# Mutating a minibinder against Immunity protein 42

The target is Immunity protein 42 from Morganellaceae.

Target sequence: MYYFEFSYPDGTVSENFILEKYRDFFMSYSENKYIWTKSHTTLASRYFSENRKIISTLFFSHHSEQGTFSLLYSHGSSGFYSLGDKDKMDQLIDLDGQLDLIFVGACIPPEKAFLAIEDFAKNPLEPSERIDWINAKDIDMTEKYRLLGLDDLEDLD

Starting binder: QISKEYNKKMIKIVKDFIKEVIKNNMSASEAEEEFYKKIKNEPHWERFFKLLIELYFKYKDDNQ

This is the structural model for those sequences.
Amino acid sequence: MYYFEFSYPDGTVSENFILEKYRDFFMSYSENKYIWTKSHTTLASRYFSENRKIISTLFFSHHSEQGTFSLLYSHGSSGFYSLGDKDKMDQLIDLDGQLDLIFVGACIPPEKAFLAIEDFAKNPLEPSERIDWINAKDIDMTEKYRLLGLDDLEDLD
Amino acid sequence: QISKEYNKKMIKIVKDFIKEVIKNNMSASEAEEEFYKKIKNEPHWERFFKLLIELYFKYKDDNQ
């Protein structure tokens, strides 16, 4: 039997989609932003096969200073970041000093993050059609990987 | 309170693991599952899983 594992901003994890835990947080963000703990710069919700094989994953990372979110959708060999502002896809921030580097251009408002999470629960096999995405392969990762000490991976070819 | 030194250690583990993923022609979900076994079930490591998956999409040829 296929199943979900939903991670919620308050730190709970459930196989059940609990609408209030996402909607209250994202759609009333100004009042509820304190719920998100800084020790969790990135959360993920996943869709699994009956053998606990991961089928798809939706990562969501919190830019607490701006009140926005960067999403990464992963399914099979396909990966997509949320797209908020294409002109800022070369700007990086370090979330809470945790070396969780995200692109400013990938950050979207809370209400769009909610749409993507809701759509993931309805169809985890496709990225949400209600927000914009950019293929992860099209993002220039050079500076990010240099900052993380990953710039020598070119030798893997 | 997670130290910078700990985060750098974990990024190095991700770096070493992505080399194995590419050499063994693993899928993204296989990589995620095997990485989970490697770092055990420690809460709040999703930023490292995210980094692994991102590296997968940048370096793994997904021509099928």

Every structure and binding effect described here comes from computation, not from laboratory measurement.

## Round 1

Would the p.Arg47Gln/p.Leu51Glu variant outcompete the starting binder for the target?

Prediction: No, plausibly it would lose by a wide margin.

Both sites lie in binder helix 3. Arg47 hydrogen-bonds to the backbone of target Gln98, and Leu51 rests against target Leu148 and Leu150. The binder shifts, taking Gln47 to target Phe59 and Leu72, and Glu51 to target Tyr81, Met141 and Lys144. A charge probably suits the leucine patch poorly, though the mutations are not tested separately.

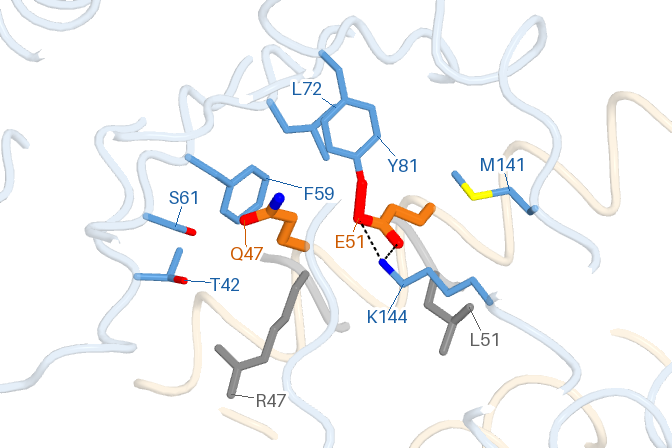
p.Arg47Gln/p.Leu51Glu near target Phe59, Tyr81 and Lys144, with the old binder overlaid on the new pose (old side chains gray, new orange, target residues blue). The close-ups each come from a single predicted structure, whose polar contacts are dashed; only those that persist from model to model count as bonds in the text.

## Round 2

What impact does p.Ile22Leu/p.Lys58Ile have on binding strength?

Prediction: Binding strength increases, and this variant becomes the current lead.

In helix 1, Leu22 keeps the contact with target Leu156. In helix 3, Ile58 gives up lysine's hydrogen bonds to the backbone of target Lys137 and Ile139 but still touches target Met141 and Tyr145. A nonpolar side chain may suit those two neighbours better, although either mutation could be responsible.

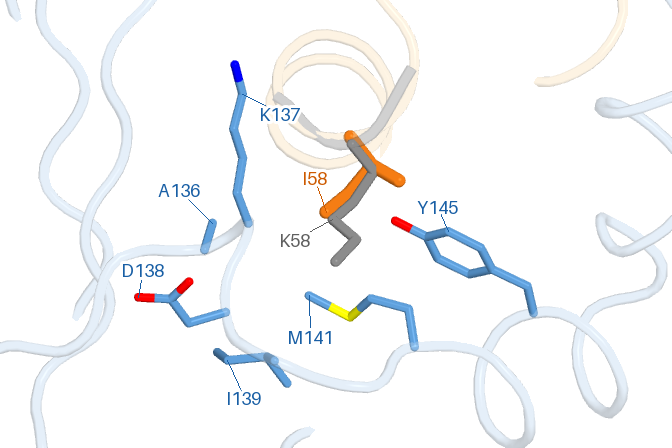
p.Lys58Ile beside target Lys137, Met141 and Tyr145.

## Round 3

True or false: p.Lys19Tyr/p.Glu46Phe strengthens binding to the target.

Prediction: False; binding gets weaker.

Tyr19 touches target Leu153 and Leu156, as lysine does. Phe46, in helix 3, spreads over target His40, Thr42, Leu43 and Ala44 but forfeits glutamate's salt bridge to target Arg46. The extra packing may not make up for leaving that arginine without a polar partner.

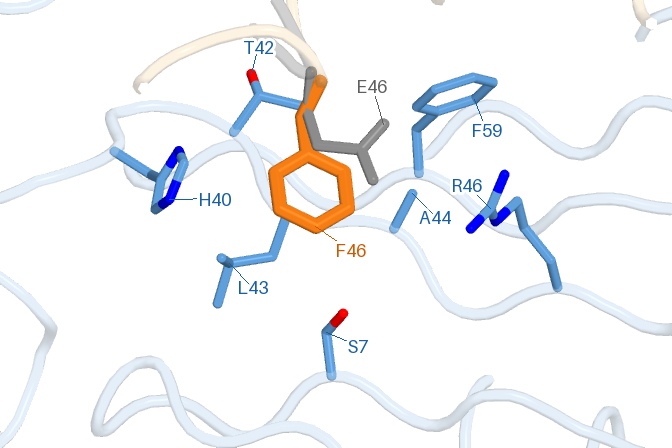
p.Glu46Phe beside target Thr42, Ala44 and Arg46.

## Round 4

Does binding rise after p.Gln1Leu/p.Glu33Gln?

Prediction: No, it stays flat.

At the binder's N-terminus, Leu1 reaches target Asp96 and Gln98, where glutamine has no lasting contact. In helix 2, Gln33 firms up a faint contact with target Lys53 and hydrogen-bonds to the backbone of target Ile54. Losses elsewhere, including binder Asn7's contact with target Leu99, may cancel these gains.

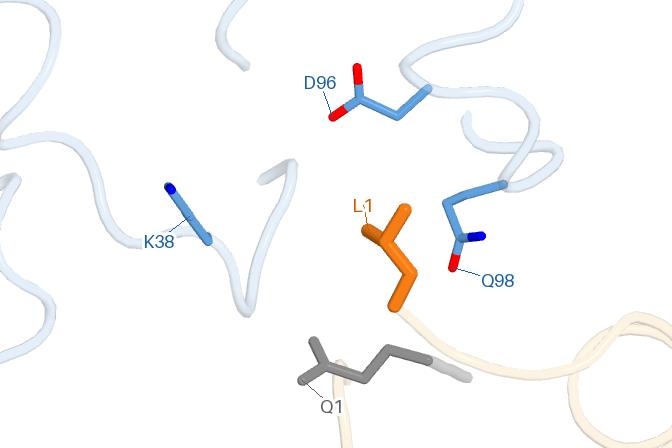
p.Gln1Leu near target Asp96 and Gln98, with the old binder overlaid on the new pose.

## Round 5

Is the p.Glu32Asp/p.Arg47Gly variant a stronger or a weaker binder than the current lead?

Prediction: A weaker one.

Asp32, in helix 2, keeps the contact with target Ile54. Gly47 only grazes target Thr42, losing arginine's backbone hydrogen bond to target Gln98 and its contact with target Asp100. Glycine also tends to destabilize helices, making it the likelier cause.

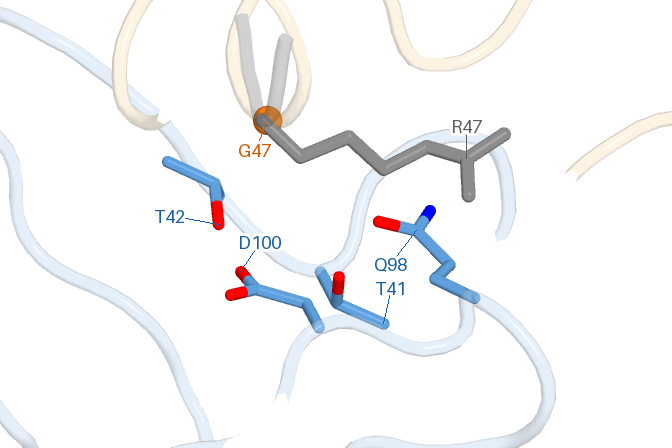
p.Arg47Gly near target Thr42, Gln98 and Asp100.

## Round 6

Would the p.Glu32Asp/p.Glu46His variant outcompete the current lead?

Prediction: Plausibly not; they look evenly matched.

Asp32 again touches target Ile54, and its tolerance here points to Gly47 as the problem in round 5. His46 lies against target Thr42, Leu43 and Ala44 and replaces the salt bridge to target Arg46 with a hydrogen bond, which phenylalanine cannot offer. A polar partner may be enough.

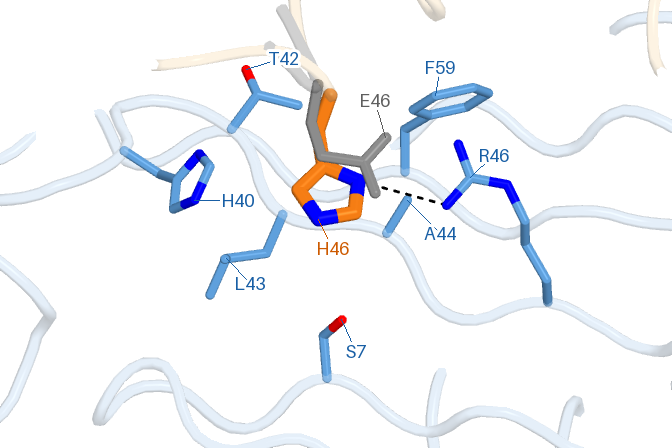
p.Glu46His beside target Thr42, Ala44 and Arg46.

## Round 7

How does p.Phe49His/p.Glu54Asp affect binding strength?

Prediction: Binding strength decreases sharply.

Both sites are in helix 3. His49 keeps target Phe59, hydrogen-bonds to target Arg46 and loses target Ile54. Glu54 hydrogen-bonds to target Tyr81 and Tyr145, pairs with target Lys144 and touches target Met141. Asp54 retains the Tyr81 bond and the salt bridge, but loses Met141 and bonds to Tyr145 through backbone instead. Aspartate may simply be too short.

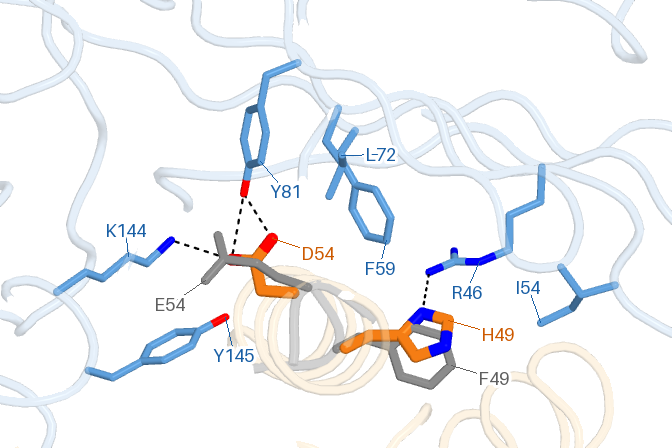
p.Phe49His/p.Glu54Asp among target Arg46, Phe59, Tyr81, Lys144 and Tyr145.

## Round 8

True or false: p.Glu32Arg/p.Lys50Ser strengthens binding.

Prediction: False; binding weakens.

Arg32 leaves target Ile54 and hydrogen-bonds to the backbone of target Gly76. In helix 3, Lys50 hydrogen-bonds to target Thr42 and Ser61 and forms a salt bridge with target Asp100. Ser50 keeps only the contact with target Phe59, probably lacking the reach and charge for that polar cluster.

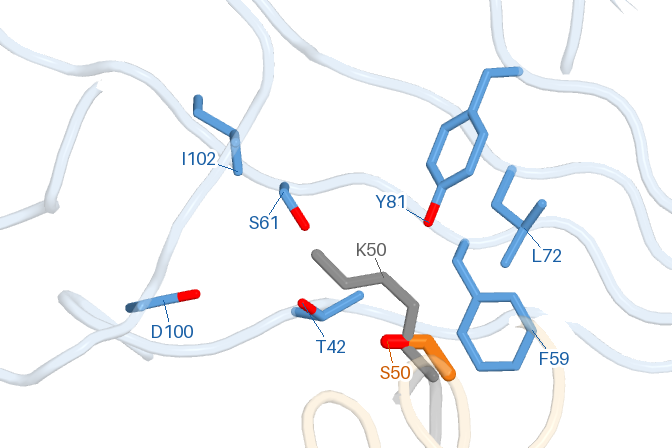
p.Lys50Ser near target Thr42, Phe59, Ser61 and Asp100.

## Round 9

Does binding rise after p.Leu55Met/p.Tyr59Lys?

Prediction: No, it falls.

Toward the end of helix 3, Met55 stays with target Tyr145 but loses leucine's contact with target Leu150. Tyr59 lies against target Tyr145 and Leu153, whereas Lys59 finds no lasting partner. Together the mutations uncover a hydrophobic patch, which may explain the decline.

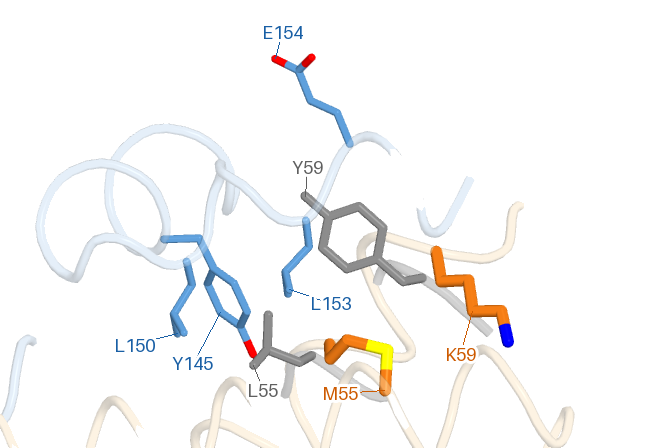
p.Leu55Met/p.Tyr59Lys near target Tyr145, Leu150 and Leu153.

## Round 10

Which better describes the p.Ile11Leu/p.Lys50Tyr variant: stronger than the current lead, or weaker?

Prediction: Much weaker.

In helix 1, Ile11 touches target Leu99, Leu148 and Leu150, while Leu11 reaches only Leu148. Tyr50 packs against target Phe59, Leu72 and Tyr81 and hydrogen-bonds to target Ser70, but abandons lysine's three polar partners. Both losses could contribute.

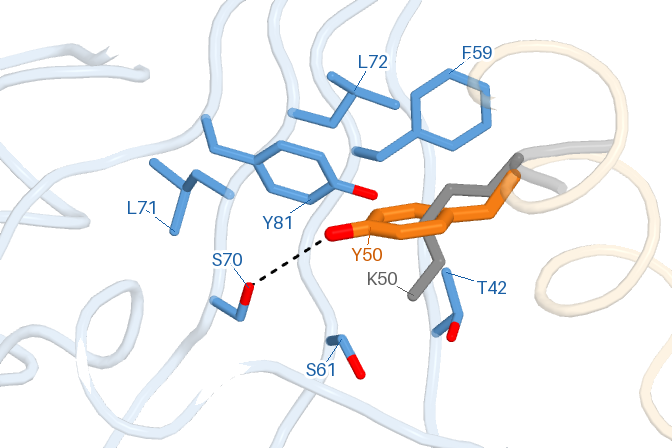
p.Lys50Tyr among target Phe59, Ser70, Leu72 and Tyr81.

## Round 11

Would the p.Ser29Leu/p.Arg47Tyr variant outcompete the current lead?

Prediction: No, plausibly it would lose.

In helix 2, Leu29 loses serine's contact with target Lys53 and just brushes target Ile54. Tyr47 touches target Leu99 and Asp100, and its hydrogen bond goes to the backbone of Leu99 in place of Gln98. This acidic loop may prefer arginine's positive charge, though Leu29 could share the blame.

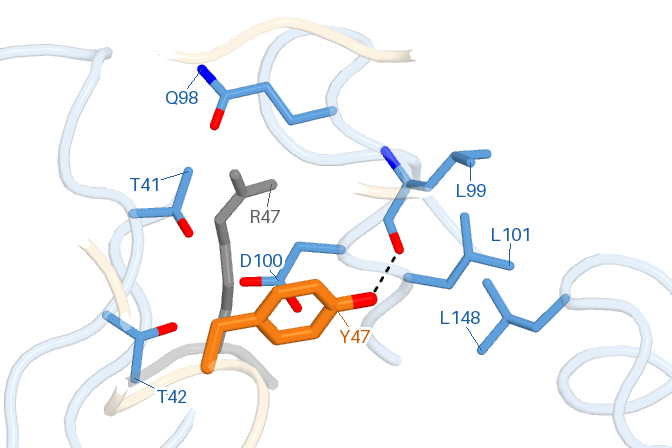
p.Arg47Tyr beside target Gln98, Leu99 and Asp100.

## Round 12

What does p.Lys4Gly/p.Glu54Ala do to binding strength?

Prediction: Binding strength decreases greatly.

Gly4, in helix 1, gives up only a faint contact with target Leu99. Ala54 loses the salt bridge to target Lys144 and both tyrosine hydrogen bonds, scarcely reaching target Tyr81 and Tyr145. The loss of this network is the likelier cause.

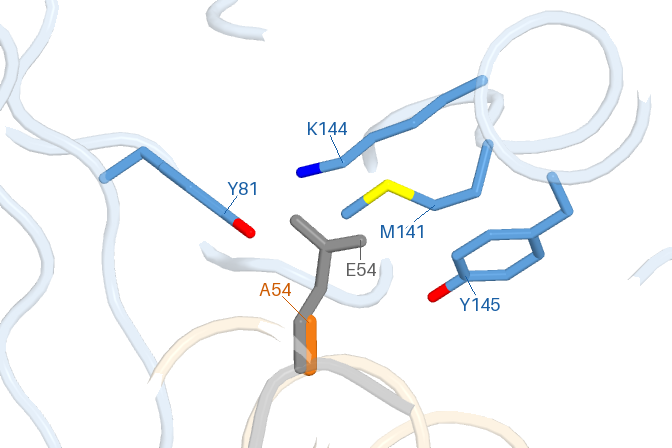
p.Glu54Ala near target Tyr81, Met141, Lys144 and Tyr145.

## Round 13

True or false: p.Glu54Ala/p.Tyr59Gln strengthens binding.

Prediction: False; binding gets far weaker.

Ala54 again dismantles the polar network, while Gln59 loses target Tyr145 and only skims target Leu153. A new salt bridge between binder Glu32 and target Arg46 does not appear to compensate.

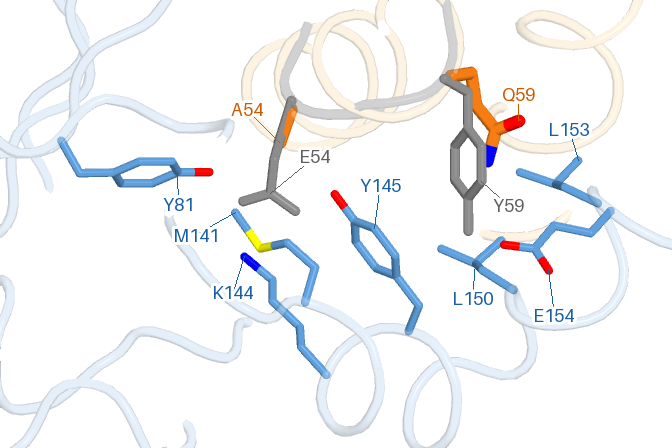
p.Glu54Ala/p.Tyr59Gln near target Tyr81, Lys144, Tyr145 and Leu153.

## Round 14

Does binding rise after p.Glu46Asp/p.Phe57Ile?

Prediction: No, it stays about level.

Asp46 preserves the salt bridge to target Arg46 and adds a hydrogen bond to the backbone of target Ala44. In helix 3, Ile57 keeps target Ser78 and Gly79 and gains target Lys137, while losing the ring's contacts with target Ser74, Ser77 and Ala136. This surface does not seem to require an aromatic residue.

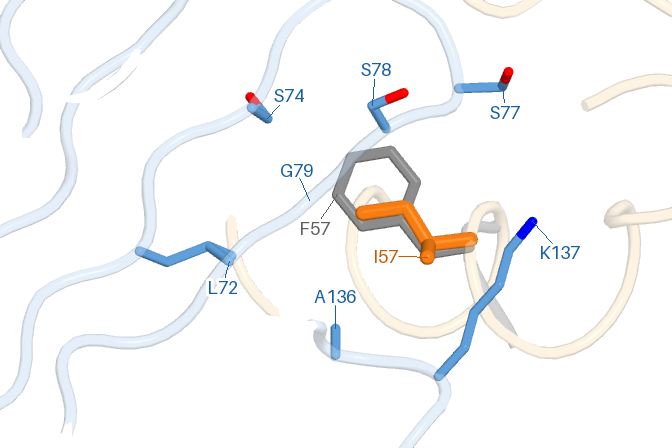
p.Phe57Ile beside target Ser78, Gly79 and Lys137.

## Round 15

Is the p.Glu33Asp/p.Glu54Asp variant stronger or weaker than the current lead?

Prediction: Far weaker.

Asp33 gains contacts with target Lys53 and Ile54, much as Gln33 does in round 4. Asp54 still pairs with target Lys144 but no longer packs against target Tyr81, Met141 or Tyr145. Together with round 7, this suggests that glutamate's length matters as well as its charge.

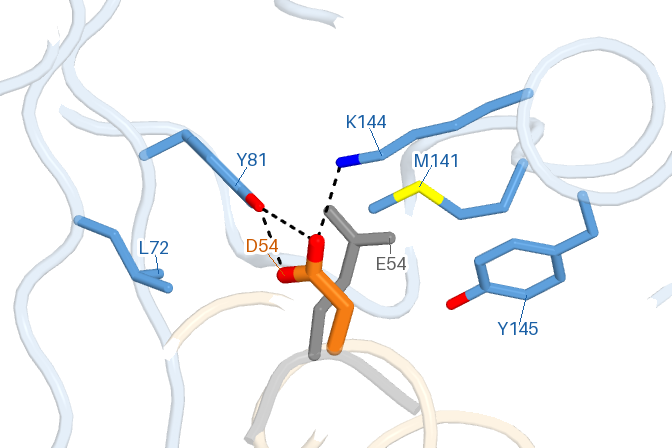
p.Glu54Asp near target Tyr81, Met141, Lys144 and Tyr145.

## Round 16

Would the p.Lys19Glu/p.Phe49Ser variant outcompete the current lead?

Prediction: Plausibly not; the two look comparable.

Glu19 keeps target Leu153 and Leu156 despite the reversed charge. Ser49 retains target Phe59 but loses target Arg46 and Ile54, while binder Glu32 picks up a salt bridge to that arginine. The ring at 49 seems dispensable here, which further implicates Asp54 in round 7.

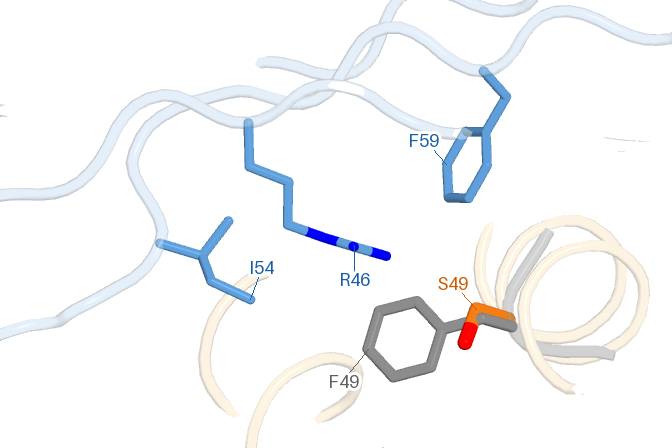
p.Phe49Ser near target Arg46, Ile54 and Phe59.

## Round 17

What impact does p.Leu51Phe/p.Leu55Tyr have on binding strength?

Prediction: Binding strength decreases steeply.

Both binder leucines touch target Leu150, and neither replacement does. Phe51 keeps only target Leu148, and Tyr55 trades its packing against target Tyr145 for a backbone hydrogen bond. The rings are probably too bulky to settle into this patch together.

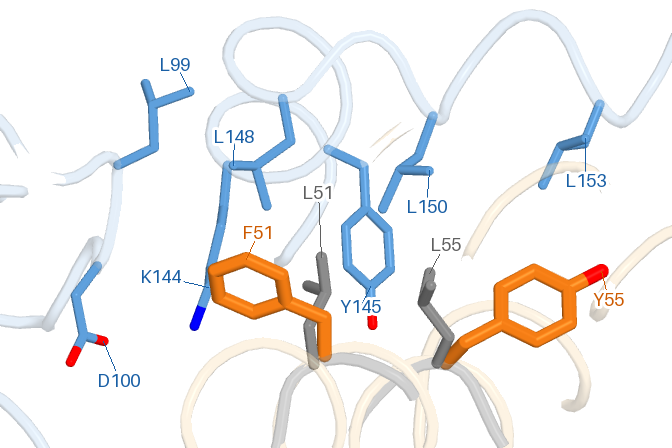
p.Leu51Phe/p.Leu55Tyr near target Tyr145, Leu148 and Leu150.

## Round 18

True or false: p.Ile2Met/p.Phe57Ile strengthens binding.

Prediction: True, binding improves, and this variant becomes the current lead.

Near the N-terminus, Met2 forms a backbone hydrogen bond with target Gln98, which isoleucine hardly touches. Ile57 again settles against target Ser78, Gly79 and Lys137. Its neutral result alongside Asp46 hints that Met2 helps, but neither mutation is tested alone.

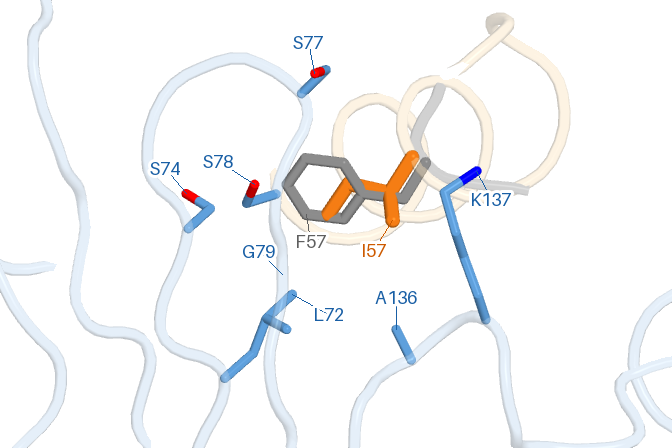
p.Phe57Ile against target Ser78, Gly79 and Lys137.

## Round 19

Does binding rise after p.Ser29Glu/p.Lys50Ala?

Prediction: No, it falls.

Glu29 loses serine's faint contacts with target Lys53 and Ile54. Ala50 still touches target Phe59 but cannot bond to target Thr42, Ser61 or Asp100. As with serine and tyrosine at this position, the missing polar contacts are a likely cause.

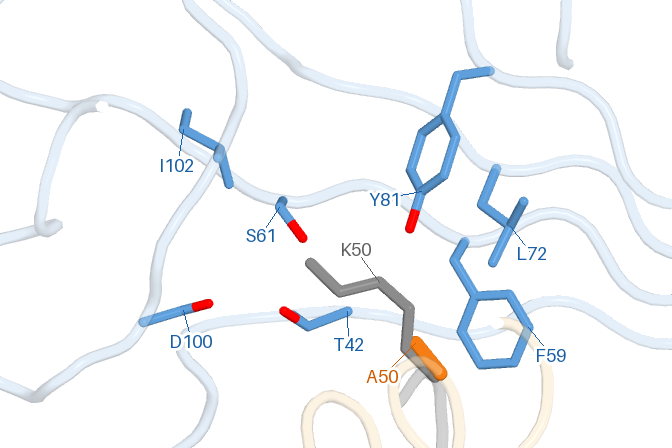
p.Lys50Ala near target Thr42, Phe59, Ser61 and Asp100.

## The final design

The best design comes from round 18 and carries p.Ile2Met/p.Ile22Leu/p.Phe57Ile/p.Lys58Ile. It is predicted to bind far better than the starting binder, with a confidently modelled interface.

Final sequence: QMSKEYNKKMIKIVKDFIKEVLKNNMSASEAEEEFYKKIKNEPHWERFFKLLIELYIIYKDDNQ

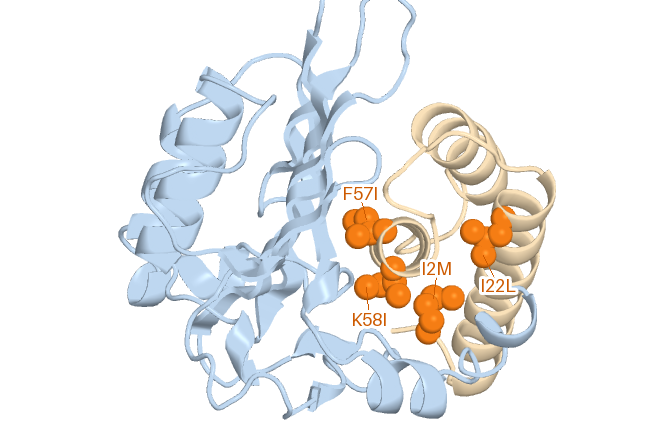
The whole final complex, with the target pale blue, the binder pale orange and side chains that differ from the start as orange spheres.

## What this target wants

The predictions favor an interface built on binder helix 3, though paired mutations make each position's role an inference. The clearest preference is glutamate at 54, long enough to engage target Tyr81, Met141, Lys144 and Tyr145. They also favor lysine at 50 for target Thr42, Ser61 and Asp100, and arginine at 47 for the target loop around Gln98.

Beside these polar anchors, they favor well-fitted hydrophobic side chains: binder Ile11, Leu51, Leu55, Ile58 and Tyr59 cover target Leu99, Met141, Tyr145, Leu148, Leu150 and Leu153. Binder position 46 accepts acidic or polar residues, and positions 1, 19, 32, 33, 49 and 57 each tolerate some change.

The predictions argue against shortening Glu54, replacing Lys50 or Arg47, putting charge at 51 or rings at both 51 and 55, and swapping Tyr59 for a flexible polar residue. New contacts at the edges do not appear to repay losses at these central positions.